Client: The target is a CDI immunity protein domain-containing protein from Lachnospiraceae.

Target sequence: MNNDDKIFEILENQREFDRYFLKKCPRDAVAETFTEYVNSNCFLELLDKMKNKTSDWNVGYGMLFPEDFDDPDNPDDEENIGENNICFFSGPDYDDVEDIIGYEEFYKYLVPACEFYLEHRHPEHKEIVEQKLKEIREAYGLK

Starting binder: SRRPKLSAEQIEEEKEEIEEGIEEISEFMARHEGTMSEEIREALERILETLRSLLEVLYEEQAEQ

The two are predicted to dock like this:
């Protein structure tokens, strides 16, 4: 596949996921971050980070867990995310969007993102994704 | 905002990735100038604008170090 085909594919993949997911997730930073995650080559590793409550981010978007982001020496810091929450951000600083959501709400959005991944990207990963979803649910204490 | 600070190594790595992406998209747009749909052109221009804004953030963080 040449570079021209790659760019068209990237654009179409992002638009395909957005048409599916934006009506299921009203949290803009969550949806933008999941667009990148579902279309990436490392989605299975990102599911492991969600289970292990390990932040993953770059200059343009990210998923932050209080376990490695919050300042334990300053529990009243307004920048702290707070126990059992997850913070998503997206965009350049001047246009940053942030969403802080709890585990139950996060899992509610994660399930349809995984369903899309299995149906439209890697159906061969069905068993491993289902196992990782179970592990995430258990790590978050969800019923 | 809760955006974490990047290390000097992370700043250089992301700058290189963003600069490469800008170059690839710009060359693609030049090759397809006469045949590209307006919808695709506008989508790519928005991506370029975002990448350039992120690059500016990285240069500003680098200057603060």
């Amino acid at each position: 596949m040449n570079n021209d085909d790659k760019i068209f594919e990237i654009l179409e993949n992002q638009r395909e996921f957005d048409r599916y997911f934006l009506k299921k997730c009203p949290r803009d930073a969550v949806a933008e971050t999941f667009t990148e995650y579902v279309n990436s080559n490392c989605f299975l590793e990102l599911l492991d980070k969600m289970k292990n409550k390990t932040s993953d981010w770059n200059v343009g978007y990210g998923m932050l867990f209080p376990e490695d982001f919050d300042d334990p020496d300053n529990p009243d810091d307004e920048e702290n995310i707070g126990e059992n929450n997850i913070c998503f951000f997206s965009g350049p600083d001047y246009d940053d969007v942030e969403d802080i959501i709890g585990y139950e709400e996060f899992y509610k959005y994660l399930v349809p993102a995984c369903e899309f991944y299995l149906e439209h990207r890697h159906p061969e990963h069905k068993e491993i994704v289902e196992q990782k979803l179970k592990e995430i649910r258990e790590a978050y204490g969800l019923k | 905002s809760r955006r974490p600070k990047l290390s000097a190594e992370q700043i250089e790595e992301e700058k290189e990735e963003i600069e490469e992406g800008i170059e690839e998209i710009s060359e693609f747009m030049a090759r397809h100038e006469g045949t590209m749909s307006e919808e695709i052109r506008e989508a790519l221009e928005r991506i370029l604008e975002t990448l350039r804004s992120l690059l500016e953030v990285l240069y500003e963080e680098q200057a603060e170090q």

Consultant: All structures and binding effects here are predicted from computer models, not measured.

Client: What happens if the binder's N-terminal loop takes arginine 2 to tyrosine and arginine 3 to asparagine?

Consultant: Predicted affinity decreases sharply. In the parent sequence, meaning the best design so far, Arg2 forms a salt bridge with the target's Glu98, and Arg3 with its Asp93 and Asp96. Both also hydrogen-bond to target backbone. This candidate cannot be placed reliably, but removing long, positive side chains from an acidic patch is a plausible cause.

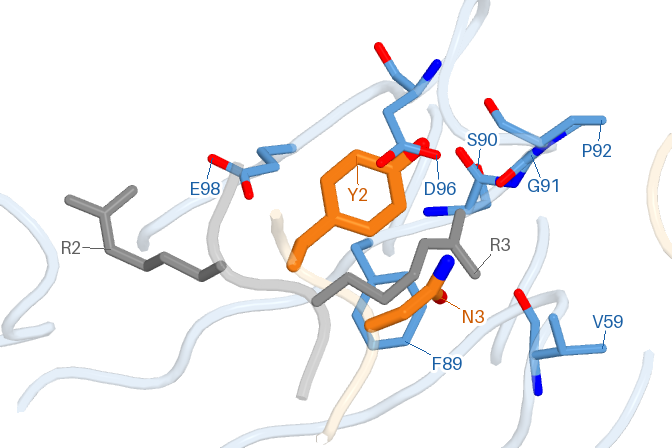
Arginine 2 to tyrosine and arginine 3 to asparagine, overlaid on the parent pose, with old side chains gray, new ones orange and target residues, including Phe89, Asp96 and Glu98, blue. In every panel, a dashed line is a polar contact in that particular model; a bond that most other predictions lack is treated as absent in the text.

Client: What about glutamate 14 to glutamine with arginine 31 to lysine, both in the first helix?

Consultant: Predicted affinity is essentially unchanged. Like the glutamate, Gln14 rests against the target's Asn58 and Val59 and hydrogen-bonds to the Val59 backbone. Lys31 preserves the salt bridge to target Asp4. These conservative swaps seem to do the same jobs, and neither is kept.

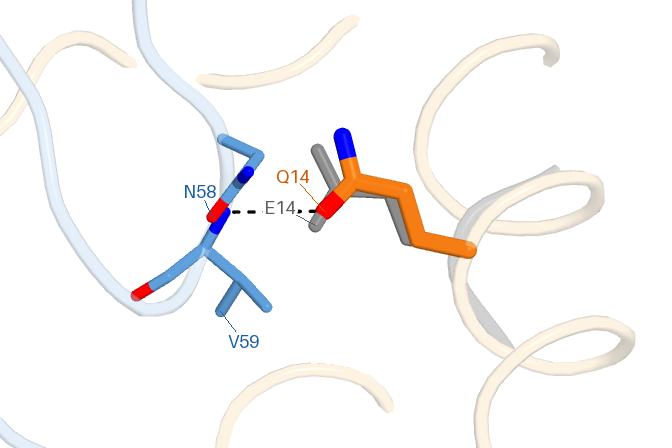
Glutamate 14 to glutamine, beside target Asn58 and Val59.

Client: And arginine 3 to histidine with arginine 31 to glutamate?

Consultant: That pair decreases predicted affinity. His3 still touches target Phe89 but lacks the arginine's salt bridges and backbone hydrogen bonds. Glu31 puts a negative charge beside target Asp4, probably turning attraction into repulsion. Either could be responsible, and the parent sequence stays.

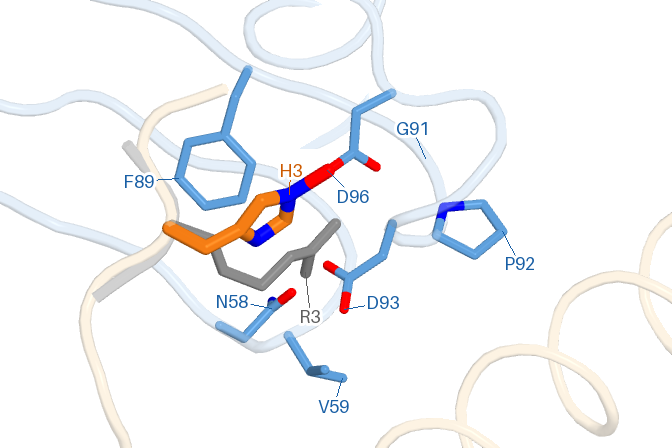
Arginine 3 to histidine, near target Phe89, Asp93 and Asp96.

Client: How does proline 4 to methionine fare alongside glutamate 60 to glutamine?

Consultant: There is a large decrease in predicted affinity. The binder's Pro4 nestles among the target's Trp57, Leu64, Phe69 and Phe89, whereas Glu60, in the second helix, has no lasting contact. Proline's compact, rigid ring may suit that hydrophobic cluster, though the candidate gives no dependable structure to check.

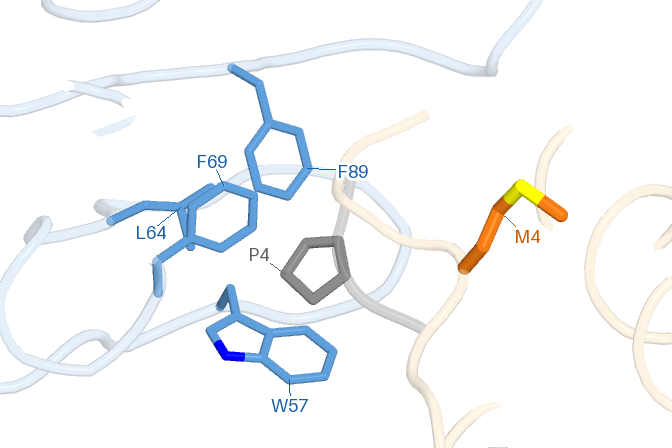
Proline 4 to methionine, overlaid on the parent pose among target Trp57, Leu64, Phe69 and Phe89.

Client: Suppose glutamate 14 to glutamine comes with serine 53 to lysine?

Consultant: Predicted affinity holds about level. Gln14 retains the hydrogen bond to target Val59. In the second helix, Lys53 touches target Pro92 as the serine does and adds a salt bridge to Asp93, but the binder's Arg3 loses its own bridge there. That may be an even trade, and the candidate is set aside.

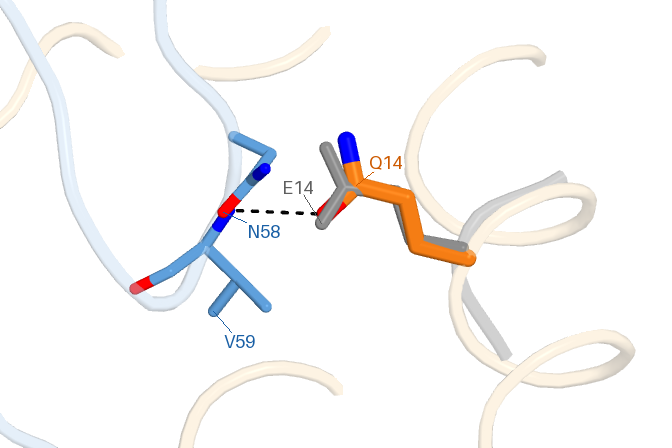
Glutamate 14 to glutamine, with target Asn58 and Val59.

Client: What do glutamate 14 to tyrosine and glutamate 60 to proline do?

Consultant: They decrease predicted affinity greatly, leaving the binder's placement uncertain. A bulky ring may not fit where Glu14 meets the backbone of target Val59, and proline may distort the binder's second helix. The two effects cannot be separated.

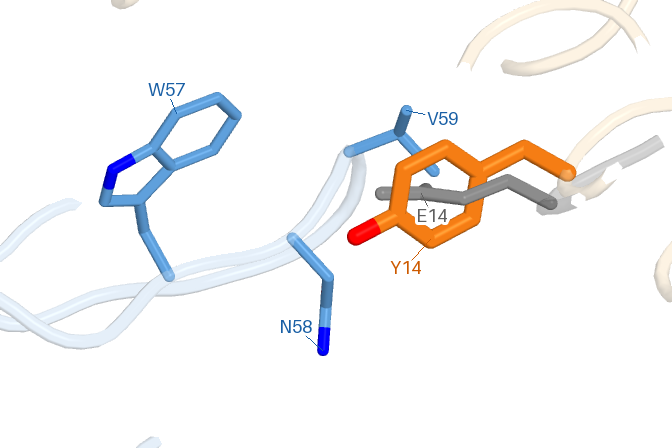
Glutamate 14 to tyrosine, near target Trp57, Asn58 and Val59.

Client: How about methionine 29 to leucine with glutamate 60 to arginine?

Consultant: Predicted affinity increases. Where Glu60 has no regular partner, Arg60 forms a salt bridge with target Asp93 and lies against Tyr94. A positive charge should suit this acidic stretch better than a negative one. Binder position 29 makes no consistent contact either way, although an indirect contribution is possible. Both swaps enter the parent sequence.

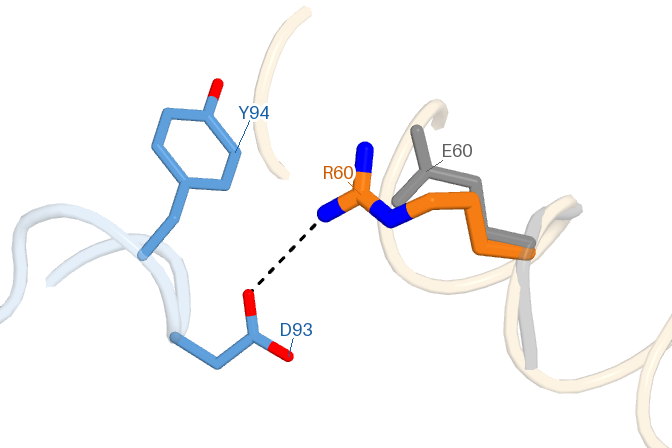
Glutamate 60 to arginine, beside target Asp93 and Tyr94.

Client: From there, what about arginine 3 to methionine and phenylalanine 28 to arginine?

Consultant: Predicted affinity decreases steeply, and no trustworthy arrangement emerges. Methionine cannot reproduce Arg3's salt bridge to target Asp96. In the first helix, Phe28 covers the target's Asp4, Ile7 and Phe8, a largely greasy surface that probably suits a ring better than a charge. Neither swap is retained.

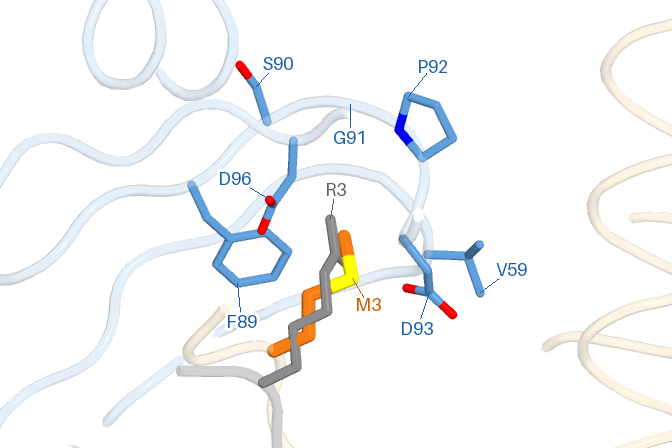
Arginine 3 to methionine, near target Phe89, Asp93 and Asp96.

Client: And arginine 2 to tyrosine with leucine 58 to valine?

Consultant: This candidate's predicted affinity decreases. Tyr2 hydrogen-bonds to target Asp77 and still touches Glu79, but gives up the arginine's salt bridge to Glu98 and its bonds to the Glu78 and Glu79 backbone. Val58, like the leucine, contacts target Val59. The lost polar network looks the likelier cause, though it is not isolated.

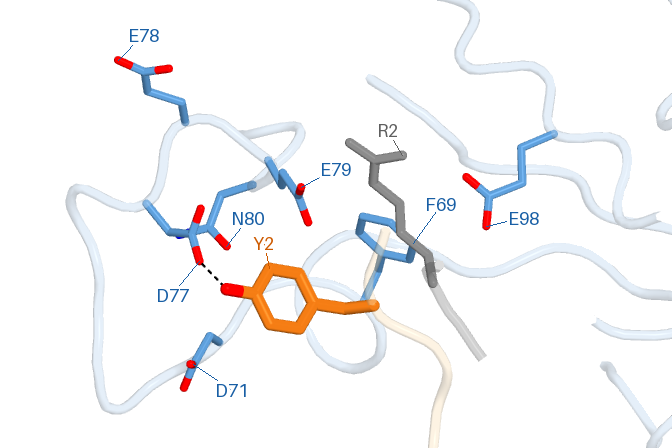
Arginine 2 to tyrosine, among target Asp77, Glu78, Glu79 and Glu98.

Client: What comes of proline 4 to asparagine plus leucine 54 to phenylalanine?

Consultant: A large decrease in predicted affinity. Asn4 keeps contact with target Trp57 but loses Leu64 and Phe69, and the binder's nearby Arg2 lets go of target Glu78 and Glu79. Phe54 keeps the leucine's contacts with target Val59, Gly60 and Pro92 and adds Gly91. Proline may help hold the binder's loop in shape, though the larger ring at 54 could also be costly.

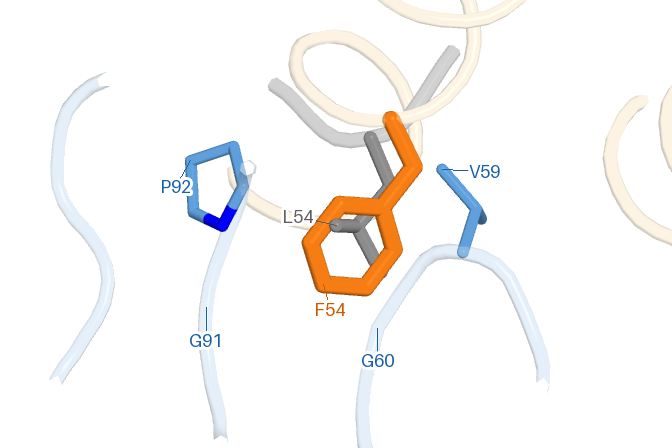
Leucine 54 to phenylalanine, beside target Val59, Gly60, Gly91 and Pro92.

Client: What if the swaps are leucine 6 to phenylalanine and alanine 43 to valine?

Consultant: Predicted affinity decreases. In the binder's loop, Leu6 touches target Val59, while Phe6 also reaches Trp57 and Asn58. However, the binder's Glu14 loses its hydrogen bond to that valine, and its Val57 loses contact with it, so the ring may displace its neighbours. Position 43 only grazes target Leu11 in either form.

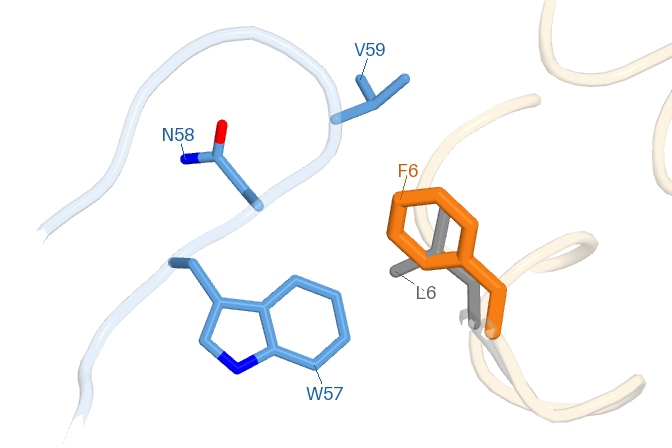
Leucine 6 to phenylalanine, with target Trp57, Asn58 and Val59.

Client: How does a candidate with arginine 3 to threonine and glutamate 39 to valine do?

Consultant: Its predicted affinity decreases substantially. Thr3 hydrogen-bonds to target Asp96 but loses the arginine's salt bridge, backbone bonds and contact with Phe89. In the second helix, Val39 hardly reaches target Arg15, which Glu39 pairs with by charge. Both shorter, neutral side chains may contribute.

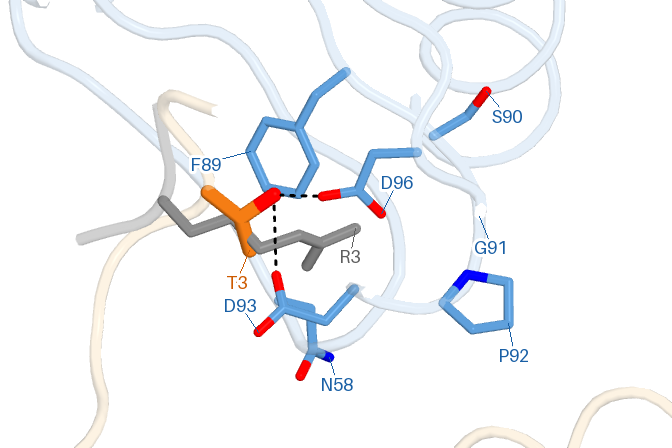
Arginine 3 to threonine, near target Phe89, Gly91 and Asp96.

Client: And phenylalanine 28 to glutamine with valine 57 to phenylalanine?

Consultant: Predicted affinity decreases by a wide margin. Gln28 gains a hydrogen bond to target Asp4 but loses the ring's contact with Phe8. Phe57 stays against target Val59 and Asp93 but leaves Pro92, and the binder's Glu14 loses its bond to Val59. Poorer hydrophobic cover at one site and crowding at the other are both plausible.

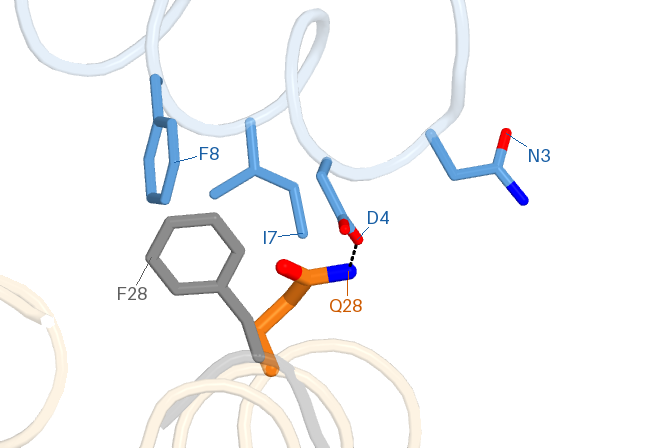
Phenylalanine 28 to glutamine, beside target Asp4, Ile7 and Phe8.

Client: What about glutamate 39 to leucine and leucine 58 to aspartate?

Consultant: The predicted decrease in affinity is large, with no reliable picture of the complex. Leu39 cannot form the glutamate's salt bridge to target Arg15. Asp58 puts a charge where leucine meets the hydrophobic target Val59, and shielding a charge from water is usually expensive.

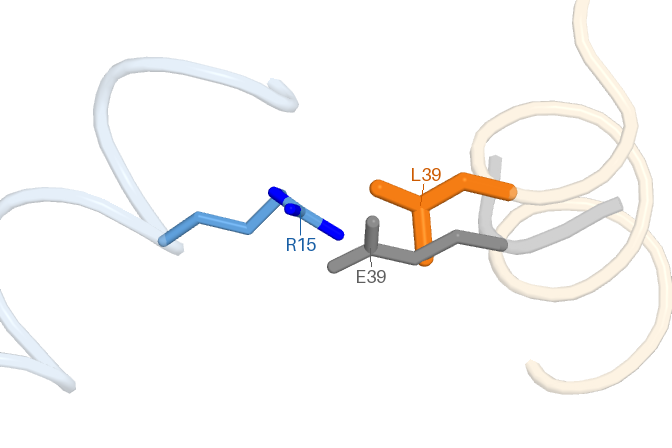
Glutamate 39 to leucine, with target Arg15.

Client: What follows from serine 1 to glutamine with glutamate 14 to asparagine?

Consultant: Predicted affinity decreases strongly. Binder position 1 only skims the target in either form, though neighbouring Arg2 loses its backbone hydrogen bond to target Glu98. Asn14 scarcely reaches target Asn58 and Val59 and lacks the glutamate's hydrogen bond. Since the longer glutamine is tolerated at 14, reach may matter more than charge.

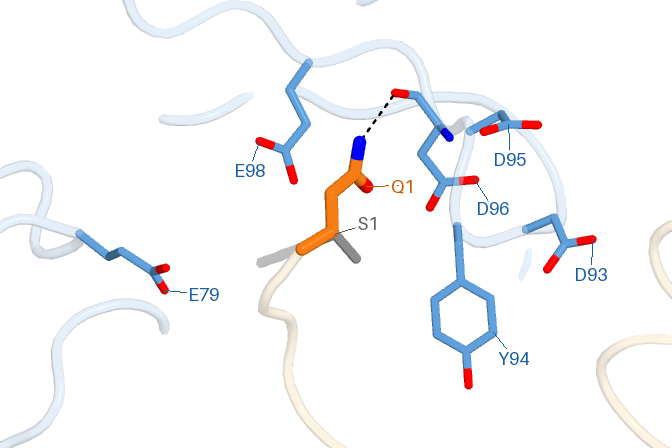
Serine 1 to glutamine, near target Asp93, Tyr94, Asp96 and Glu98.

Client: And arginine 3 to aspartate with leucine 54 to tyrosine?

Consultant: These decrease predicted affinity severely. The binder's position is unresolved, so any reason is tentative. Asp3 would bring negative charge toward target Asp93 and Asp96, while Tyr54 would need room for a polar ring where leucine fits against target Val59, Gly60 and Pro92.

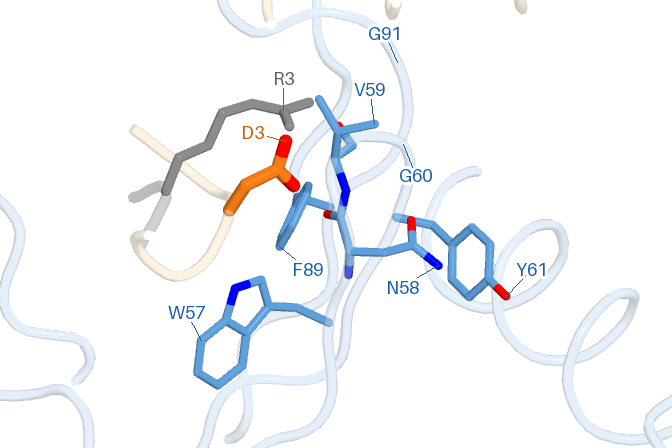
Arginine 3 to aspartate, overlaid on the parent pose near target Trp57, Val59 and Phe89.

Client: How about arginine 31 to lysine with isoleucine 40 to aspartate?

Consultant: Here predicted affinity increases. In the second helix, Asp40 keeps the isoleucine's contact with target Leu11 and takes over the salt bridge to Arg15 from the binder's Glu39, whose backbone now hydrogen-bonds to that arginine. Lys31 keeps the bridge to target Asp4 and also leans against it. The lysine appears in an earlier neutral candidate, which points toward Asp40 without proving it. Both join the parent sequence.

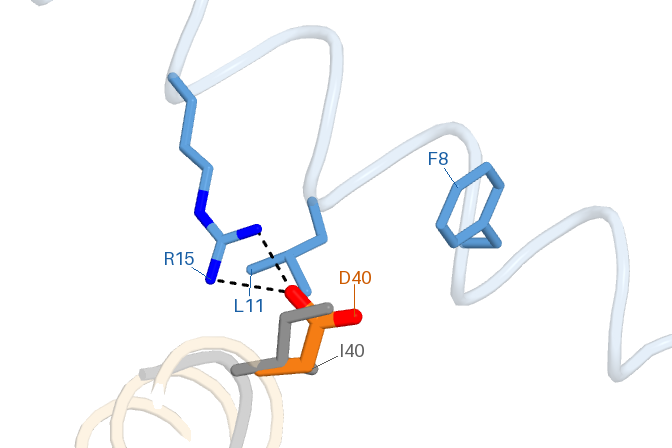
Isoleucine 40 to aspartate, beside target Phe8, Leu11 and Arg15.

Client: What do lysine 5 to proline and isoleucine 47 to lysine give?

Consultant: An increase in predicted affinity, so both are carried forward. Pro5 brushes target Trp57, where the lysine has no stable contact. Position 47 stays marginal, shifting from target Leu11 and Gln14 to Ile10 and Gln14. The binder's Arg3 trades its backbone bonds and salt bridge for packing against target Trp57 and Val59, and its Glu24 gains a backbone hydrogen bond to target Asn3. Proline may stiffen the loop, but the contacts do not clearly explain the gain.

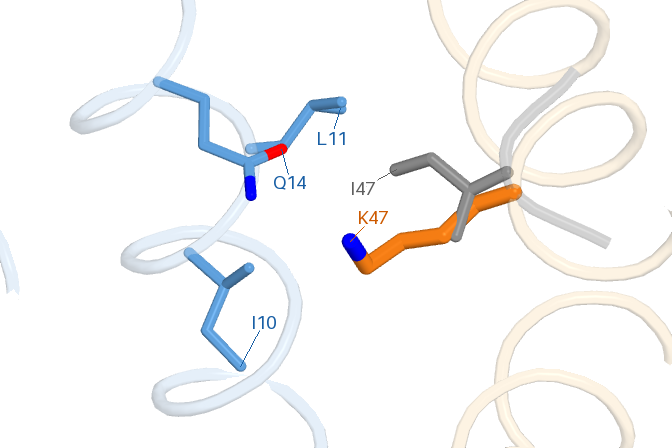
Isoleucine 47 to lysine, near target Ile10, Leu11 and Gln14.

Client: Which design is best overall?

Consultant: That candidate: SRRPPLSAEQIEEEKEEIEEGIEEISEFLAKHEGTMSEEDREALERKLETLRSLLEVLYREQAEQ

It carries lysine 5 to proline, methionine 29 to leucine, arginine 31 to lysine, isoleucine 40 to aspartate, isoleucine 47 to lysine and glutamate 60 to arginine. Its predicted affinity is far above the starting binder's, and its interface is modelled with confidence.

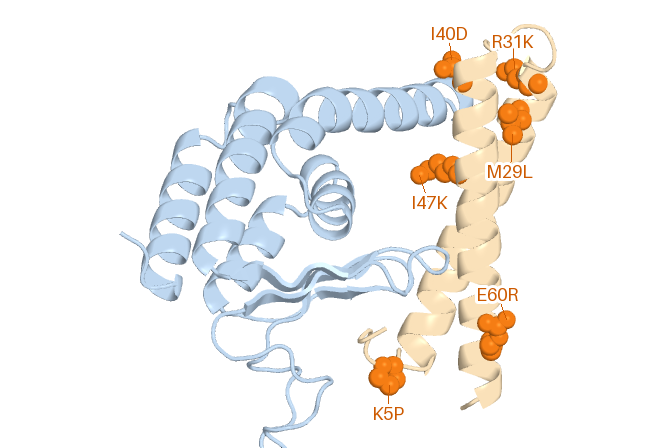
The whole final complex, with the target pale blue, the binder pale orange and side chains that differ from the start as orange spheres.

Client: So what does this target want from a binder?

Consultant: The predictions favor a binder loop with Arg2 reaching the target's Glu78, Glu79 and Glu98, Arg3 lying against its Phe89, and compact Pro4 among its Trp57, Leu64 and Phe69. Around target Val59 and Pro92, they favor the binder's aliphatic Leu6, Leu54, Val57 and Leu58, with glutamate or glutamine at 14 to reach the Val59 backbone.

Along the target's N-terminal helix, they favor the binder's Phe28 and Leu44 over the hydrophobic surface, His32 and a positive residue at 31 by target Asp4, and acidic residues at 39 and 40 by target Arg15. The binder's Pro5, Leu29, Lys47 and Arg60 accompany predicted gains, though none is a main contact in the final model.

The predictions argue against replacing the loop arginines or Pro4, crowding the target's Val59 region with aromatic rings, shortening binder residue 14, making 28 or 58 polar, and facing target aspartates with negative charge. Because the swaps all come in pairs, each single-position preference remains an inference.